Target, the branched-chain alpha-keto acid dehydrogenase E2 subunit from Roseobacteraceae (possibly one domain of it): MADEIEILGLGPHGLHLSLGPVTALAPKSLLEREMGTVTEARAMEWAAAQKTELEGALTTLINGGTPQAPFDEMTLETET

Starting nanobody: QVQLQESGGGLVQAGGSLKLSCTASGLTSDIALMGWFRQIARKKREFVASISWKGGKINYLDSVKGRFIISRDDAKNTLYLQMNSLKPEDTAVYYCAAIRVDTTGGSLSFSSYWGQGTQVTVSS

The site spans a target helix (E55, T59, I62, N63), strand residues L19 and V22, and loops including D3, P21, G64, T78 and E79. Numbering is sequential along each chain, rather than by an antibody scheme. All structures and binding outcomes here are computed predictions, not measurements.

Each candidate carries replacements in the nanobody and is compared with the parent, the best design so far.

## Candidate 1

Problem: In CDR3, L108 rests against target E55 and T59. What does L108->I do?

Solution: This candidate is expected to be a much stronger binder and becomes the parent. I108 retains only the contact with target E55, so the contacts do not explain the gain.

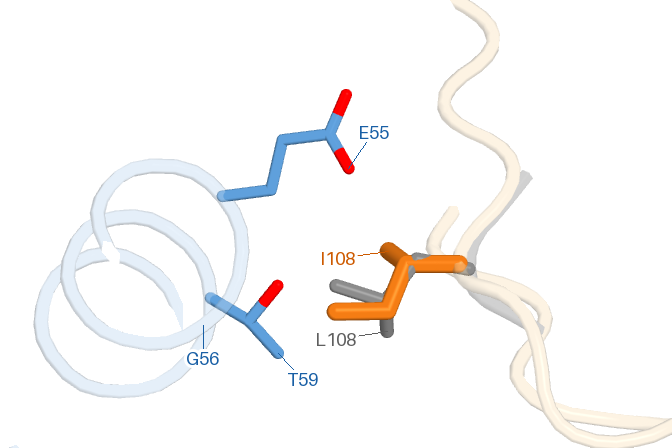
L108->I beside target E55, G56 and T59, with the old side chain gray, the new one orange and target residues blue. Dashes in these pictures mark polar contacts in a single prediction; some don't hold up in repeat predictions, and the text doesn't count them.

## Candidate 2

Problem: A32 in CDR1 grazes target I62 and N63. How does A32->N fare?

Solution: It underperforms in silico. N32 hydrogen-bonds to target N63 and binder V101 reaches target I62, but binder D62 and S111 lose contacts with target E79 and M1, respectively. Fitting the larger side chain may disturb the interface elsewhere.

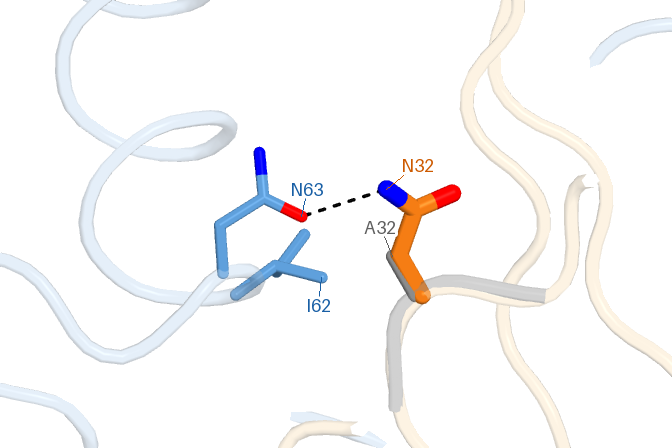
A32->N beside target I62 and N63.

## Candidate 3

Problem: S52 in CDR2 touches target N63 and hydrogen-bonds to the backbone of target I62 and G64. F110 in CDR3 lies against target L19 and E55, sharing a backbone hydrogen bond with target D3. What follows from S52->A + F110->W?

Solution: The modelled interaction gets much weaker, and no reliable complex emerges. Removing a hydroxyl and enlarging a ring could each contribute.

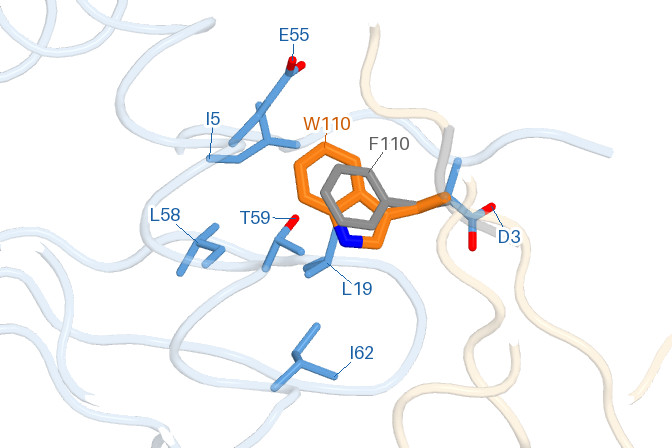
F110->W near target D3, L19, E55 and T59.

## Candidate 4

Problem: A32 skims target I62 and N63, while K57 in CDR2 leans on target G64. What about A32->N + K57->R?

Solution: The pair comes out far behind in the prediction, with its placement uncertain. A32->N alone costs less, suggesting that arginine's bulkier tip adds to the penalty despite preserving the charge.

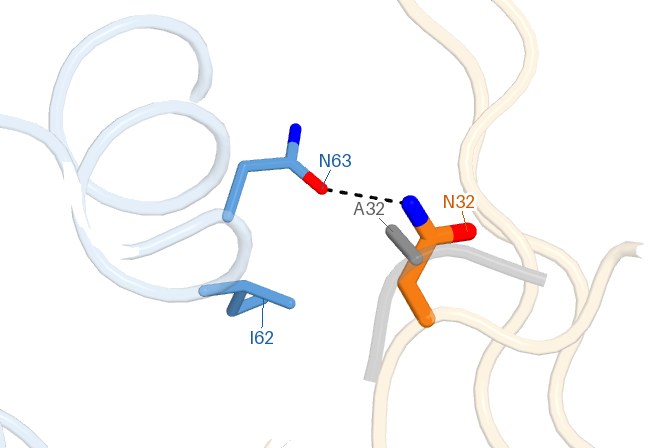
A32->N with target I62 and N63.

## Candidate 5

Problem: S112 in CDR3 touches target P21 and hydrogen-bonds to target D3 through both backbone and side chain. What is the effect of S112->A?

Solution: The predicted effect is strongly negative, leaving no dependable binding arrangement. Alanine lacks the hydroxyl, which probably anchors this segment to target D3.

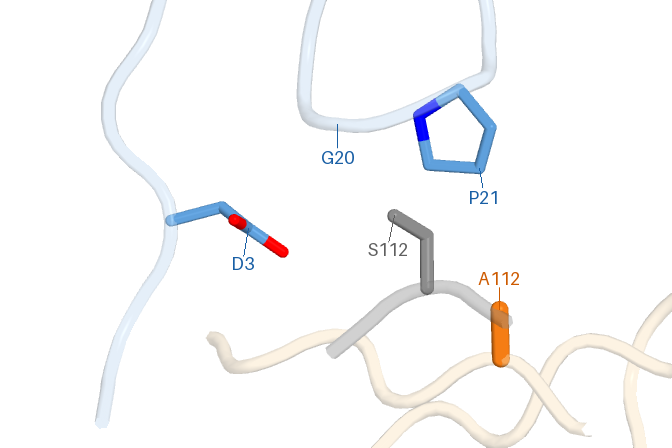
S112->A near target D3, G20 and P21.

## Candidate 6

Problem: S111 in CDR3 hydrogen-bonds to the backbone of target M1. How does S111->Q compare?

Solution: A much weaker binder is expected. Q111 merely brushes target M1, A2 and D3, binder S52 loses both bonds to the target backbone, and binder D62 loses contact with target E79. Glutamine may be too long to reproduce serine's close-range bond.

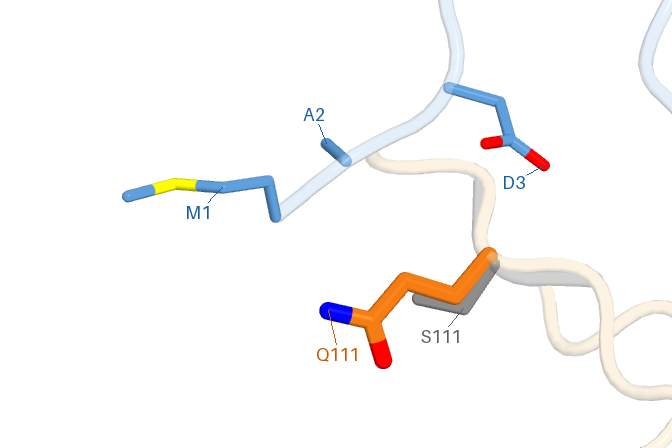
S111->Q beside target M1, A2 and D3.

## Candidate 7

Problem: G55 in CDR2 makes only faint contact with target N63. What happens with G55->L?

Solution: It outperforms in silico and becomes the parent. L55 covers target N63 and G64 and forms a backbone hydrogen bond with N63. Binder K54 also reaches that residue, while binder S52 trades its two bonds for one to the N63 backbone. Leucine plausibly fills space that glycine leaves empty.

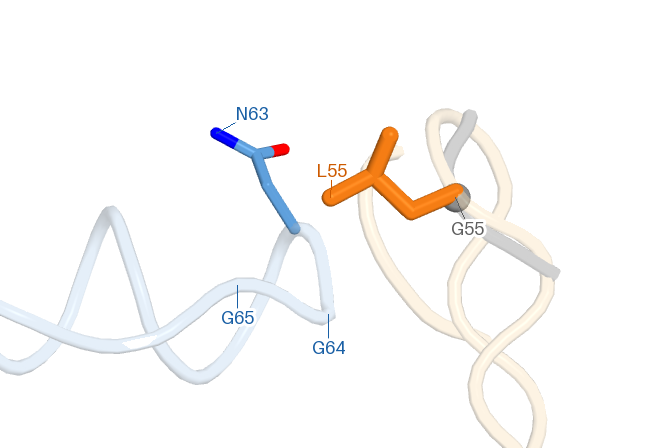
G55->L near target N63, G64 and G65.

## Candidate 8

Problem: F110 meets target L19 and E55, with a backbone bond to target D3. How does F110->W do alone?

Solution: The modelled interaction gets weaker. W110 hydrogen-bonds to target T59 but touches target D3 without the backbone bond, and binder K54 and L55 let go of target N63. The larger ring may shift the fit.

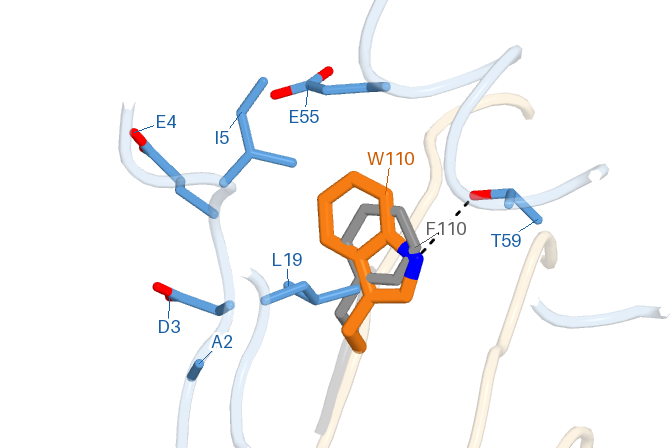
F110->W among target D3, I5, L19, E55 and T59.

## Candidate 9

Problem: I108 touches target E55, and F110 contacts target D3, L19 and E55. What does I108->L + F110->W give?

Solution: It comes out far behind in the prediction. L108 moves to target T59, and W110 keeps the old contacts while bonding to T59. Binder K54, L55 and D62 lose interactions. Tryptophan alone costs less, again suggesting that position 108 prefers isoleucine.

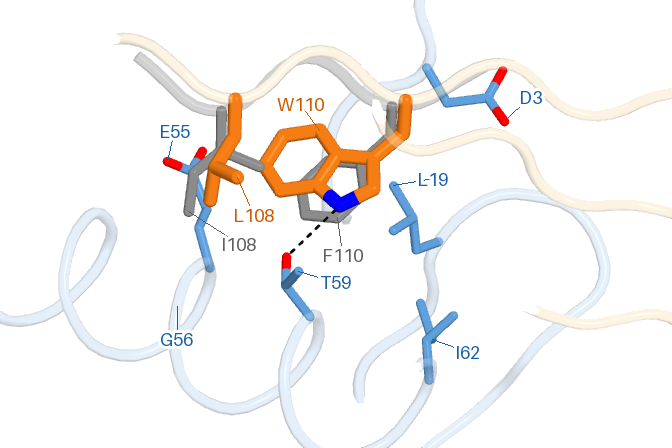
I108->L + F110->W near target D3, L19, E55 and T59.

## Candidate 10

Problem: S52 touches target N63 and hydrogen-bonds to its backbone. Where does S52->A land?

Solution: The predicted effect is negative. A52 still touches target N63 but cannot make the bond. Binder K54 and L55 also lose interactions with N63, and binder D62 loses its bond to target E79. The hydroxyl probably helps position CDR2.

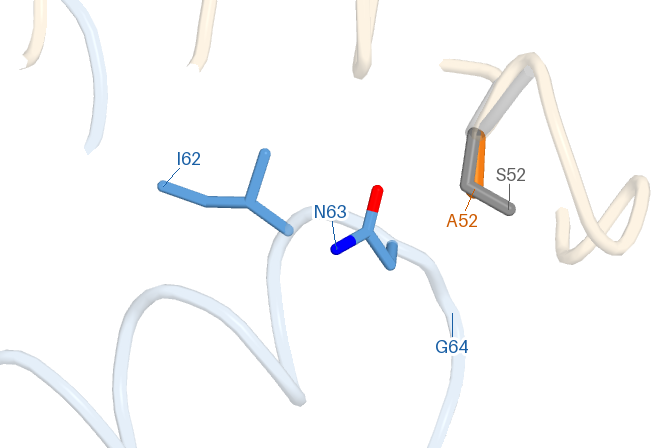
S52->A beside target I62, N63 and G64.

## Candidate 11

Problem: A32 sits at the fringe of target I62 and N63. What does A32->H do?

Solution: This candidate is expected to be a weaker binder. H32 hydrogen-bonds to target N63 with no evident losses elsewhere, so the contacts leave the decline unexplained. As with asparagine, burying a larger polar group may cost more than the bond returns.

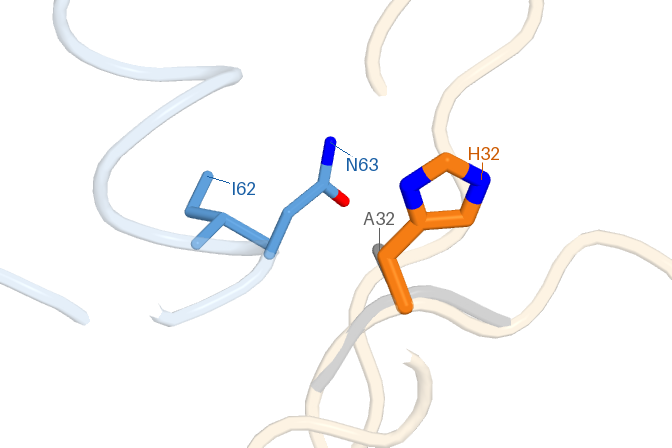
A32->H next to target I62 and N63.

## Candidate 12

Problem: L33 in CDR1 rests on target I62, and F110 contacts target D3, L19 and E55. How does L33->F + F110->Y fare?

Solution: It underperforms badly in silico. F33 additionally reaches target V22, and Y110 adds hydrogen bonds to target T59 and the E55 backbone, but binder D62 separates from target E79. The bulkier pair may tilt the nanobody, though neither replacement can be singled out.

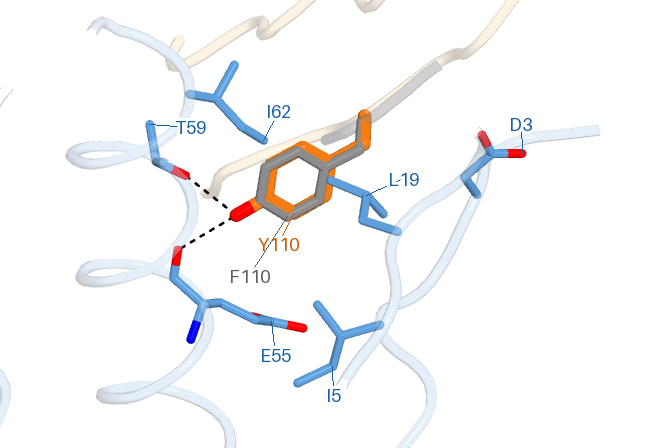
F110->Y among target D3, L19, E55 and T59.

## Candidate 13

Problem: F110 bonds to the backbone of target D3 and lays its ring against target L19 and E55. What follows from F110->L?

Solution: The modelled interaction gets far weaker, with no trustworthy placement. Leucine is hydrophobic too, but probably cannot substitute for a broad aromatic face.

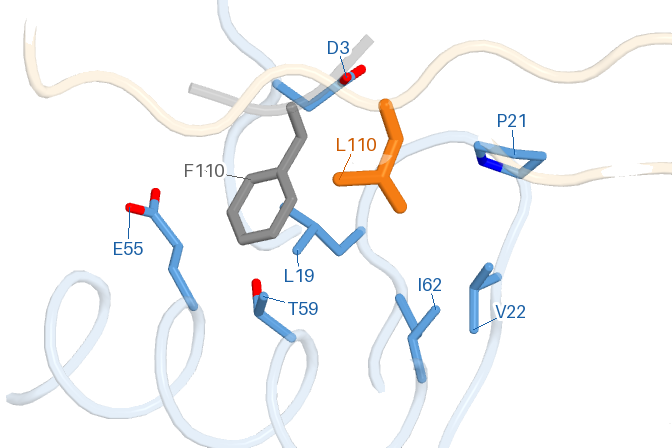
F110->L near target D3, L19, V22 and E55.

## Candidate 14

Problem: K57 contacts target G64, and I108 contacts target E55. What is the effect of K57->R + I108->L?

Solution: The predicted effect is sharply negative, and the complex is uncertain. Undoing the favorable isoleucine replacement could account for this, so arginine's share is unclear.

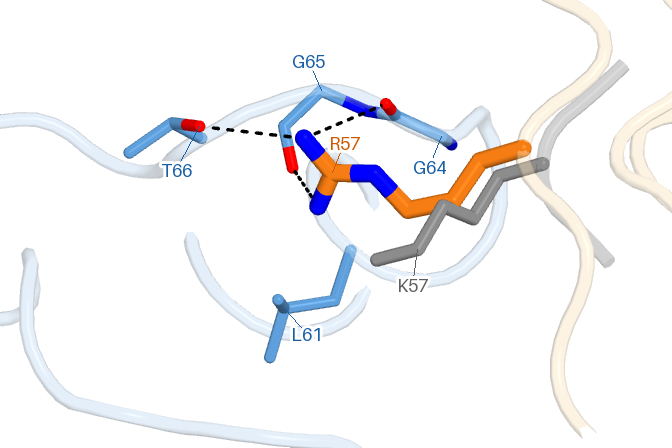
K57->R near target L61, G64, G65 and T66.

## Candidate 15

Problem: N59 in CDR2 touches target T78, while F110 meets target D3, L19 and E55. How does N59->L + F110->W compare?

Solution: The pair comes out ahead in the prediction and becomes the parent. L59 spans target L76 and T78. W110 keeps the old contacts and bonds to target T59, although binder K54 and L55 release target N63. Since tryptophan alone falls behind, the benefit probably comes from leucine's hydrophobic contact or from the combination.

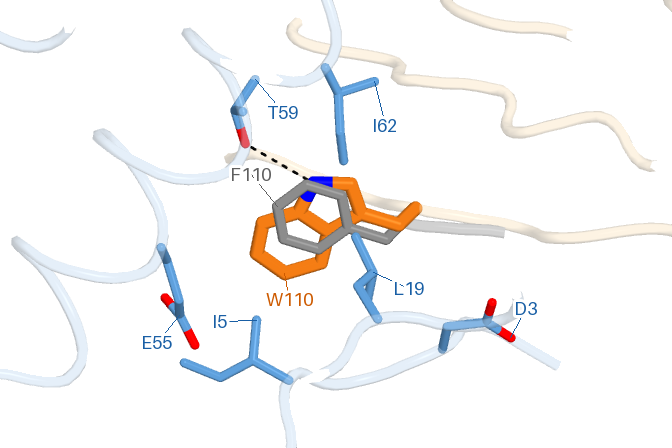
F110->W with target D3, L19, E55 and T59.

## Candidate 16

Problem: A32 still only grazes target I62 and N63. What does A32->N do in this parent?

Solution: A much weaker binder is expected. N32 bonds to target N63, and binder L55 and W110 gain contacts with target N63 and T59, respectively, but binder D62 loses its bond to target E79. Again, a larger polar side chain seems to fit poorly here.

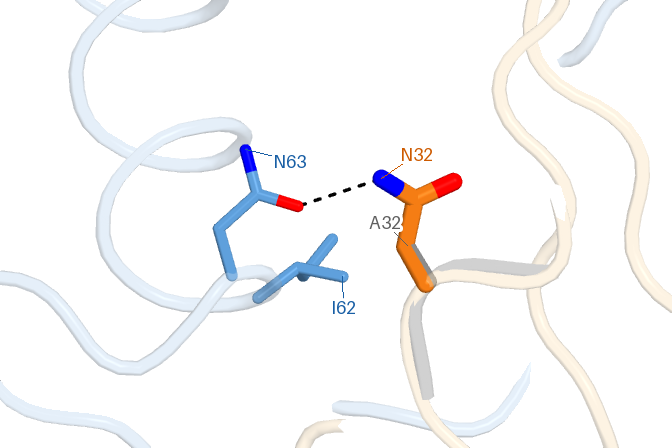
A32->N alongside target I62 and N63.

## What the target favors

Candidate 15 is the best overall. It carries G55->L + N59->L + L108->I + F110->W and is predicted to bind far more strongly than the starting design, with a confidently modelled interface.

Final sequence: QVQLQESGGGLVQAGGSLKLSCTASGLTSDIALMGWFRQIARKKREFVASISWKLGKILYLDSVKGRFIISRDDAKNTLYLQMNSLKPEDTAVYYCAAIRVDTTGGSISWSSYWGQGTQVTVSS

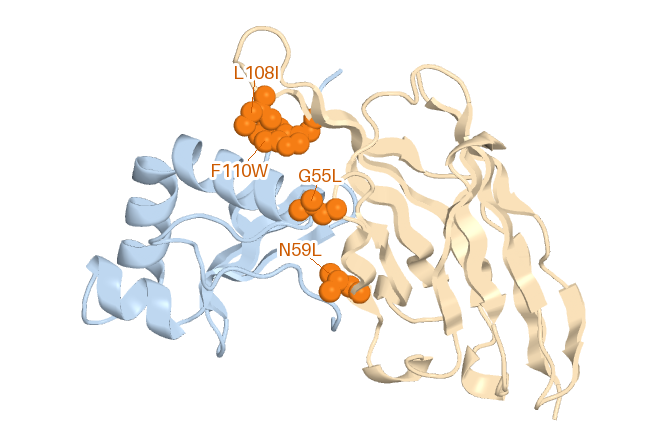
The final complex, with the target pale blue, the binder pale orange and side chains that differ from the start as orange spheres.

In CDR3, the predictions favor isoleucine at 108 against the target helix, an aromatic ring at 110 over target L19 and E55, and serines at 111 and 112 near the target's N-terminus. Tryptophan at 110 comes out ahead only alongside binder L59.

In CDR2, they favor a hydroxyl at 52 for the target backbone, leucine at 55 beside target G64, and leucine at 59 against target L76 and T78. Hydrophobic contacts also run from binder F37, A97, I99 and W114 to target P21, and from binder L33 and I99 to target I62, though none is tested in isolation.

The predictions disfavor removing the hydroxyl at binder position 52 or 112, lengthening 111 to glutamine, putting leucine at 110, or placing asparagine or histidine at 32, even though those two gain a hydrogen bond. Arginine at 57, phenylalanine at 33 and tyrosine at 110 appear only in losing pairs, so the case against each is less certain.